Researcher: The site is an acidic, largely helical surface with exposed hydrophobic side chains among its carboxylates, so a binder has to cover greasy patches while accommodating charge. The target is a bacterial acyl carrier protein, and the binder is a nanobody.

Target sequence: MVLEKLKKIISEQFDIDEENITMDSSFQDDLNADSLDLVELIMAIEDEFDLEVDDDEVDKIKTVGDAVEYIQKTTDLE

Starting nanobody: QVQLVESGGGLAKPGGSLRLSCVATGTLSRHSIMGWYRQAPGKDRELVAEIVFAILRRYADSVKGRFTISRDDAKNAVYLQMSDLKSEDTAVYYCNIISFTRVDGVISRDDYWGQGTRVTVSS

Co-folded model of the target and the binder:
Amino acid sequence: MVLEKLKKIISEQFDIDEENITMDSSFQDDLNADSLDLVELIMAIEDEFDLEVDDDEVDKIKTVGDAVEYIQKTTDLE
Amino acid sequence: QVQLVESGGGLAKPGGSLRLSCVATGTLSRHSIMGWYRQAPGKDRELVAEIVFAILRRYADSVKGRFTISRDDAKNAVYLQMSDLKSEDTAVYYCNIISFTRVDGVISRDDYWGQGTRVTVSS
Repeated sequence: MVLEKLKKIISEQFDIDEENITMDSSFQDDLNADSLDLVELIMAIEDEFDLEVDDDEVDKIKTVGDAVEYIQKTTDLE
Repeated sequence: QVQLVESGGGLAKPGGSLRLSCVATGTLSRHSIMGWYRQAPGKDRELVAEIVFAILRRYADSVKGRFTISRDDAKNAVYLQMSDLKSEDTAVYYCNIISFTRVDGVISRDDYWGQGTRVTVSS
């Protein structure tokens, strides 16, 4: 399941308990992601889900829910 | 090996403009953070502007509205358009590119810095 895998990635990168990560969590506002964090997160997602995120589409990924939807659309996973 | 070549520095009057250019030799990874830092004499190096993913831009408060960063990934280049220059903008400006690679699931980064280009703003 996309959300469960994504929560593990976020939990490990940001050192946050998975239970505190929700679909509404904002990477910048709630998780305090900086530029380095964002690049590393995108690369971790690309590796886990075997996809390439276009630089022009990164702006669409602001919350955990946005990332889940992007991954689901791109990979047809549930 | 990546090397950065900066150009465009020089002498300007207050209110003037300069355009800095930085071109990387070699191959950068698909995801890179490109930016400009500056260091005035006796001060710490500070971020001026950076661009992430070709669309996400960040500026120091002191230059917001006056400076514009842009990048051309086909040329491995990053630019800083400086307008409405002030004496406090006098500094050595350094191009910085952070290149990210993934090998066997391990993300690593390489920081590249130019040698600097001097900008002097004086009345």

Modeller: All structures and binding outcomes here come from computation, not measurement. Numbering runs sequentially along each chain, without an antibody scheme. Each round edits the parent sequence, meaning the best design so far.

Researcher: Binder R102, in CDR3, lies against target M43 and D47, with a hydrogen bond to the M43 backbone and a salt bridge to D47. What would you expect from R102Y?

Modeller: Expect roughly unchanged binding. Tyrosine still rests on both residues and hydrogen-bonds to D47, which may make up for the lost arginine bonds. The parent sequence stays.

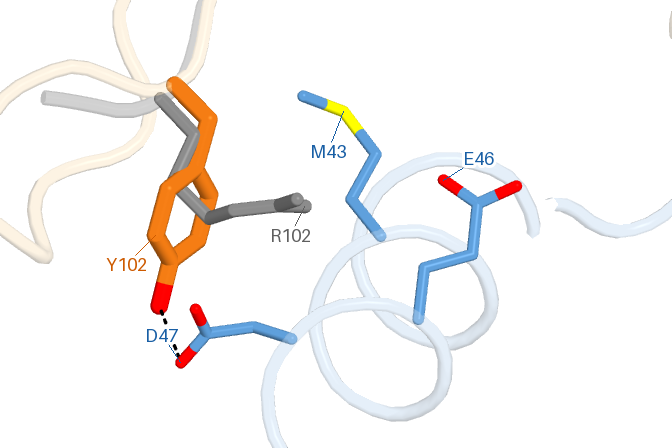
R102Y beside target M43, E46 and D47, with the old side chain gray, the new one orange and target residues blue. Dashes in these pictures mark polar contacts in a single prediction; the description keeps to bonds found in a majority of the models.

Researcher: R102E reverses the charge that pairs with target D47. Would you keep it or drop it?

Modeller: Predicted binding hardly shifts, so R102 stays. The glutamate loses the M43 contacts and puts a like charge near D47. That this is tolerated suggests the salt bridge contributes little overall.

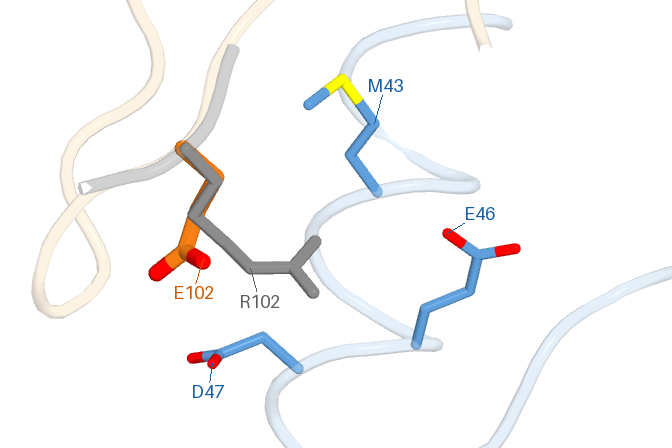
R102E with target M43, E46 and D47.

Researcher: Binder F53, in CDR2, sits against target L38, V39, I42, D55 and V58. After F53N, is binding more or less avid?

Modeller: Apparently neither, in the prediction, and F53 stays. Asparagine only grazes V39, I42 and D55. However, binder A54 now meets target D55 and binder R58 hydrogen-bonds to target S35, possibly compensating for the ring.

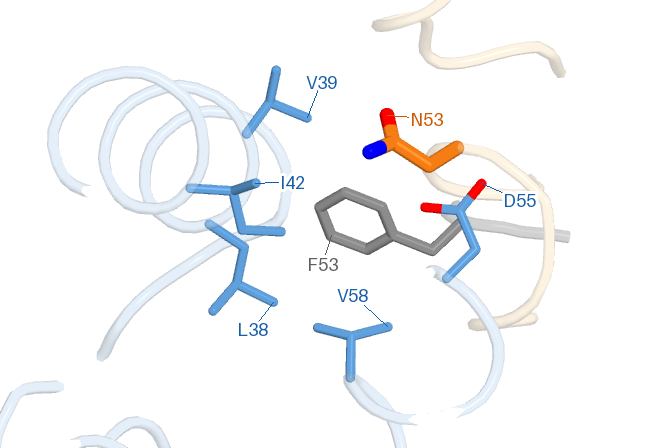
F53N among target L38, V39, I42, D55 and V58.

Researcher: Binder R30, in CDR1, forms a salt bridge with target E46, leans on E52 and hydrogen-bonds to the backbone of target V53. If we make R30D, do we lose affinity?

Modeller: No, predicted affinity is kept, though with no gain the edit is set aside. Aspartate makes no lasting contact, and binder I107 leaves target E40. Binder R102 picks up a salt bridge to E46, perhaps standing in for R30.

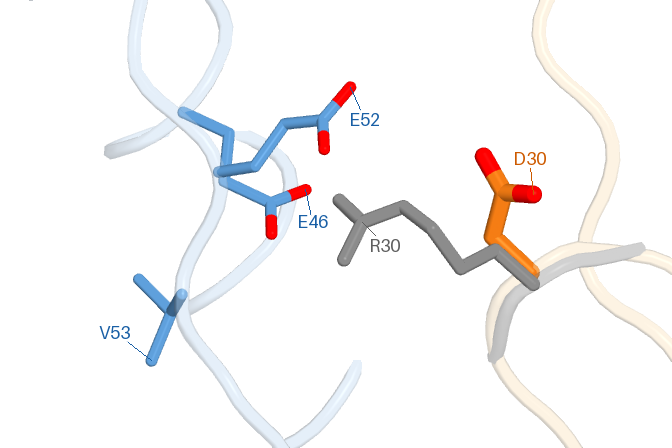
R30D with target E46, E52 and V53.

Researcher: Binder I55, in CDR2, rests against target D59. What does I55S do to affinity?

Modeller: It raises predicted affinity, and I55S enters the parent sequence. Serine hydrogen-bonds to D59 through both its side chain and its backbone, and a hydroxyl plausibly suits a carboxylate better than a hydrocarbon does. Binder H31 also gains contact with target V39 and I42, and binder A54 with target D55.

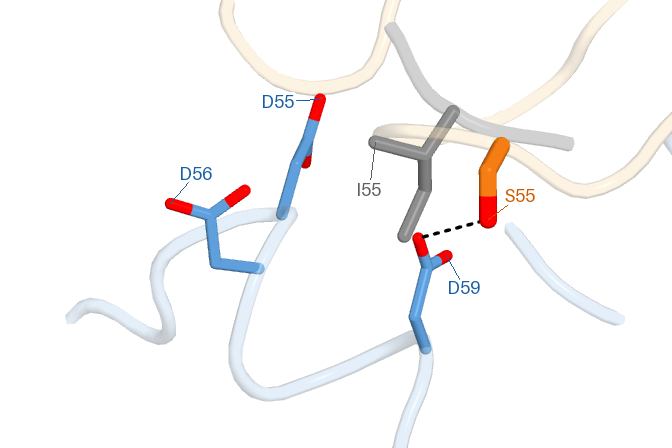
I55S near target D55, D56 and D59.

Researcher: Binder I33, in CDR1, covers target S35, L36 and V39. Should I33N go forward into affinity maturation?

Modeller: No, it is predicted to undermine binding badly. Asparagine touches only L36, while binder H31 loses target V39 and binder R102 loses its packing on M43. A polar amide is probably a poor cover for this hydrophobic stretch of helix.

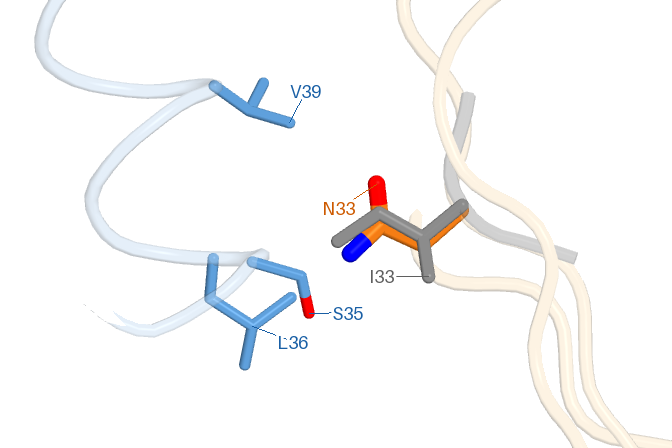
I33N facing target S35, L36 and V39.

Researcher: In the current parent sequence, binder R102 contacts target M43, A44 and D47, with its backbone hydrogen bond and salt bridge intact. What would you expect from R102W?

Modeller: Expect stronger binding, probably, so R102W joins I55S. Tryptophan lies on M43 and D47 without either polar bond. Its broad indole may cover them more effectively. Tyrosine brings no gain here, so a ring alone seems insufficient.

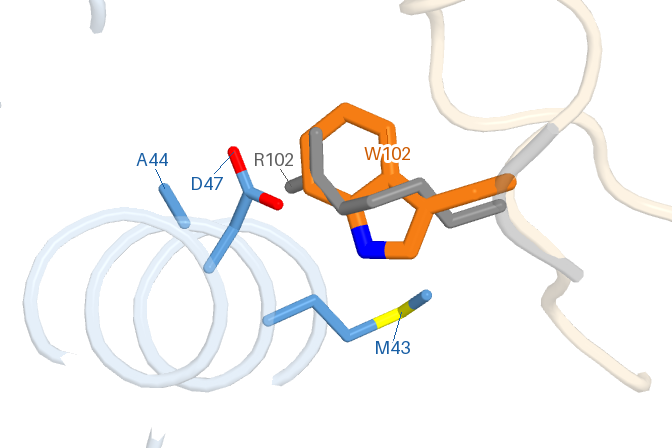
R102W with target M43, A44 and D47.

Researcher: Binder M34, in CDR1, has no sustained contact with the target. Keep M34E or drop it?

Modeller: Keep it; predicted binding improves, and it joins the parent sequence. Glutamate does not engage the target either, but other contacts shift. Binder H31 gives up target V39, I42 and a hydrogen bond to D55, and settles on M43. Binder F53 gains target V53, and binder S55 hydrogen-bonds to the backbone of target D55. The effect may be indirect, through loop positioning, but the contacts do not establish a cause.

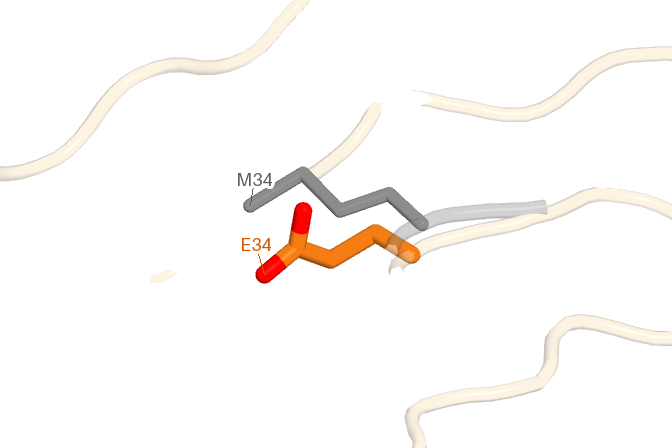
M34E, with no target residue near enough to be drawn.

Researcher: Binder W102 lies on target M43 and D47. After W102L, does the nanobody bind more or less avidly?

Modeller: Less avidly, by the prediction, so W102 stays. Leucine reaches D47 but not M43. Hydrophobicity alone appears inadequate, and the indole's advantage may lie in its breadth.

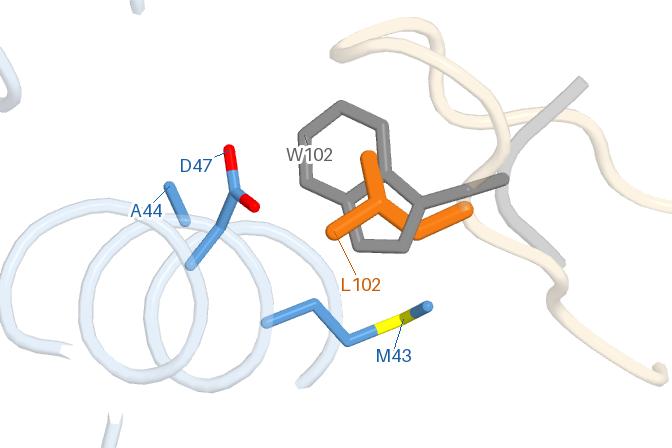
W102L with target M43, A44 and D47.

Researcher: Binder F53 now touches target I42, V53, D55 and V58. If we make F53L, do we lose affinity?

Modeller: No, computed affinity holds about level, and the parent sequence is unchanged. Leucine keeps I42 and V58 and trades the others for V39. As with asparagine, the aromatic ring seems dispensable.

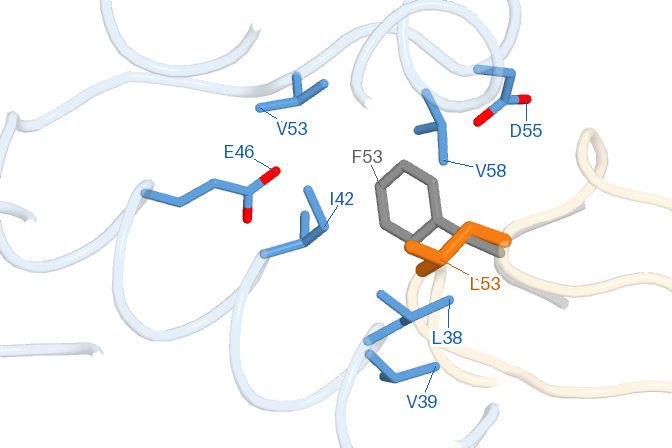
F53L among target V39, I42, V53, D55 and V58.

Researcher: I33L swaps an isomer into the binder position covering target S35, L36 and V39. What does that do to affinity?

Modeller: It sharply reduces predicted affinity, so I33 stays. Leucine keeps S35 and L36 but misses V39. Binder I98 also loses target L36, and binder F53 and S55 lose their packing on target V53 and D55, respectively. New contacts, including a salt bridge from binder R30 to target D55, evidently do not compensate. Both asparagine and leucine lose V39, suggesting that isoleucine's beta-branched shape matters to the fit.

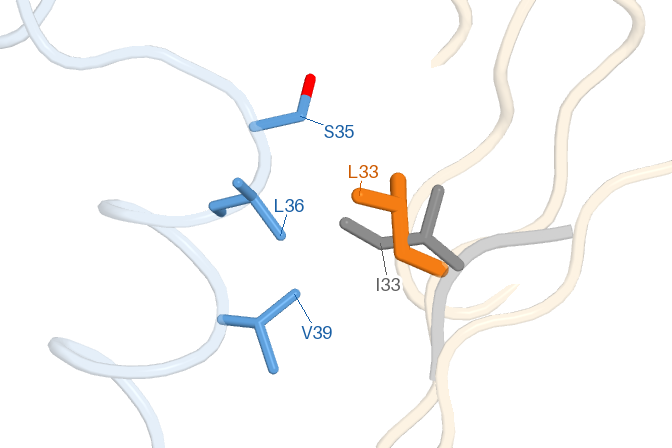
I33L facing target S35, L36 and V39.

Researcher: F53R puts a positive charge where the binder's ring meets target I42, V53, D55 and V58. Should it go into affinity maturation?

Modeller: It is optional, since predicted binding is about the same, and F53 is retained. Arginine forms a salt bridge with target D55, hydrogen-bonds to the V53 backbone and touches V58. Binder V52, S55 and L56 lose their packing on target S35, D55 and V58, respectively, so gains and losses may cancel.

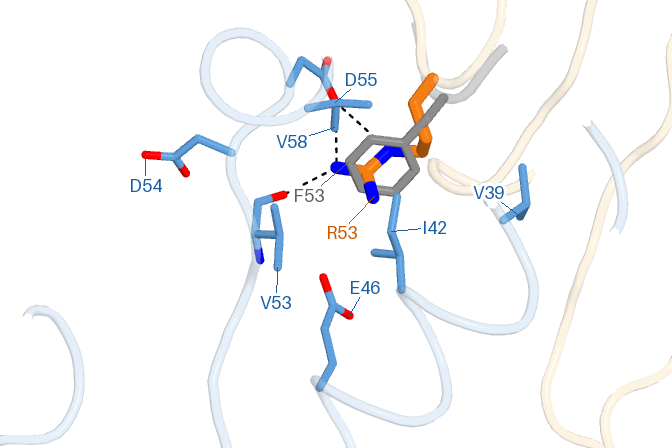
F53R with target I42, V53, D55 and V58.

Researcher: Binder F100, in CDR3, spans target L36, V39, E40 and M43. What would you expect from F100Y?

Modeller: Expect much weaker binding, which leaves F100 in place. Tyrosine retains V39, E40 and M43 but loses L36. The added hydroxyl may be costly to bury, or may nudge the ring out of a snug position.

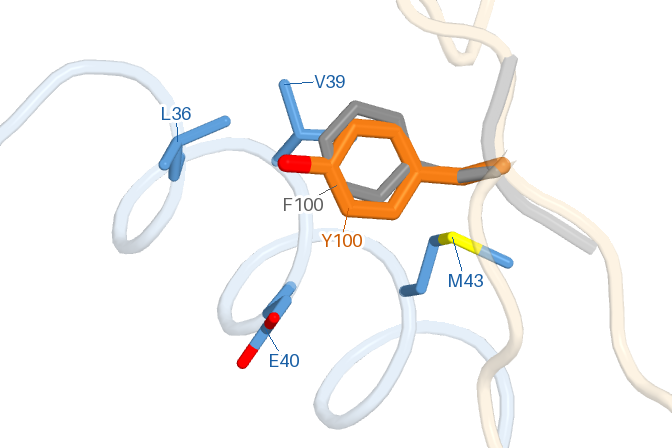
F100Y against target L36, V39, E40 and M43.

Researcher: Binder E50, in CDR2, hydrogen-bonds to target S35. Would you keep E50D or drop it?

Modeller: Drop it; predicted binding suffers greatly. Aspartate still bonds to S35, but binder R109 loses its salt bridge to target E40, binder S55 stops packing on target D55, and binder F53 shifts from target V53 to V39. Perhaps the shorter side chain can hold S35 only by drawing the interface out of alignment.

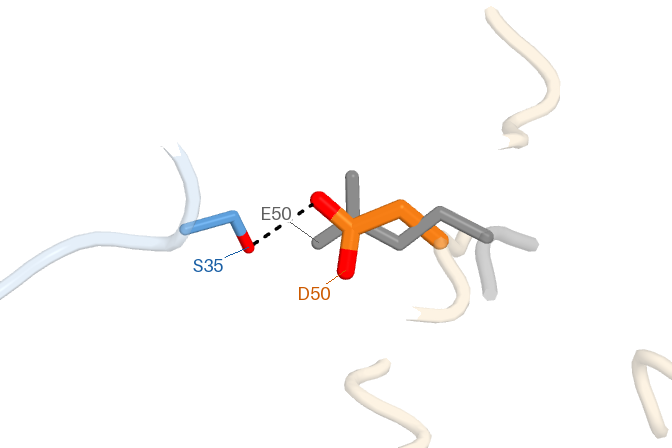
E50D with target S35.

Researcher: Binder L56, in CDR2, rests on target V58 and D59. After L56H, is binding more or less avid?

Modeller: Less avid in the model, so L56 stays. Histidine touches D59 and hydrogen-bonds to it, but lets go of V58. Binder F53 moves from target V53 and D55 to V39, and binder S55 loses its packing on D55. The new bond probably cannot repay the lost nonpolar contact.

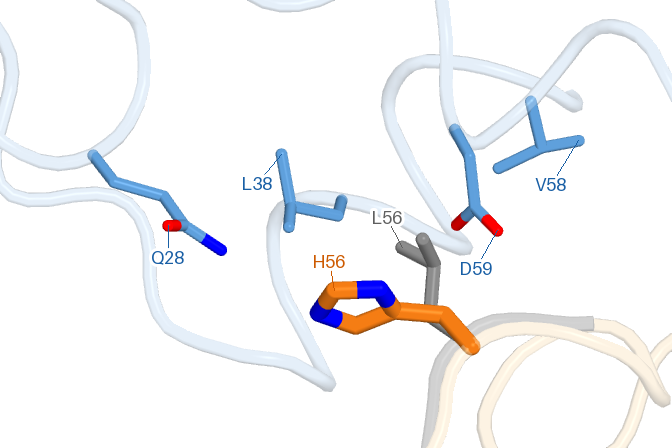
L56H near target L38, V58 and D59.

Researcher: If we make L56R at that same binder position, next to target V58 and D59, do we lose affinity?

Modeller: Yes, predicted affinity falls, and L56 stays again. Arginine forms a salt bridge with D59 but comes near the like charge of target K62. Binder F53 shifts as it does with histidine, and binder V52 loses target S35. Both replacements give up V58, which points to that contact as the likely value of leucine.

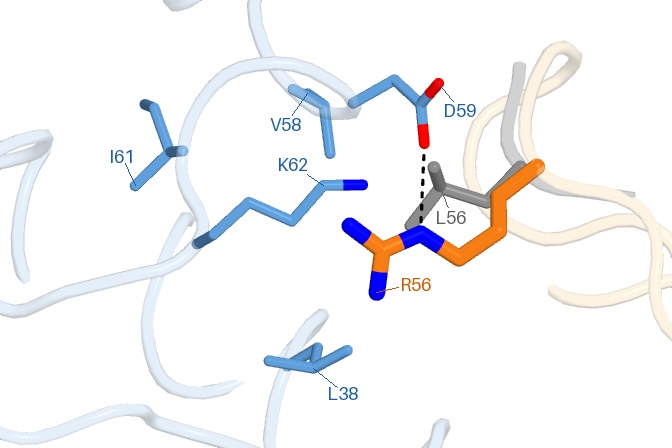
L56R near target V58, D59 and K62.

Researcher: Which design comes out best overall?

Modeller: The one carrying M34E+I55S+R102W. It is predicted to bind far better than the starting nanobody, and its modelled interface is a confident one.

Final nanobody: QVQLVESGGGLAKPGGSLRLSCVATGTLSRHSIEGWYRQAPGKDRELVAEIVFASLRRYADSVKGRFTISRDDAKNAVYLQMSDLKSEDTAVYYCNIISFTWVDGVISRDDYWGQGTRVTVSS

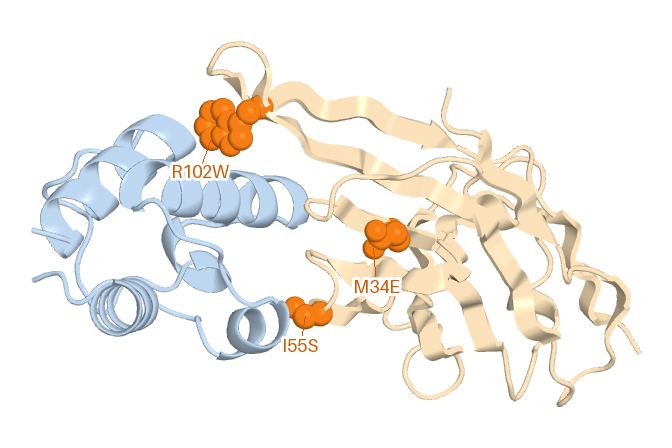
The final complex, with the target pale blue, the binder pale orange and the side chains that differ from the start as orange spheres.

Researcher: What does this target want from a binder?

Modeller: The predictions favor closely fitted hydrophobic cover for target L36, V39 and M43. On the binder, that means beta-branched isoleucine at 33, phenylalanine at 100 and a broad tryptophan at 102, reaching across to target D47. They also favor the full length of glutamate at binder 50 for target S35, a small polar serine at 55 by target D55 and D59, and leucine at 56 against target V58. Glutamate at binder 34 is favored without any steady contact, for reasons that remain unclear.

Binder 53 accepts varied chemistry, and binder 30 tolerates a charge reversal. What the predictions discourage is trading nonpolar contact for a polar bond at 56, shrinking the indole at 102 to leucine, or assuming that I33L, F100Y and E50D are safe because they look conservative. Acidic as this target is, neither added arginine improves predicted binding, and fit appears to count for more than extra salt bridges.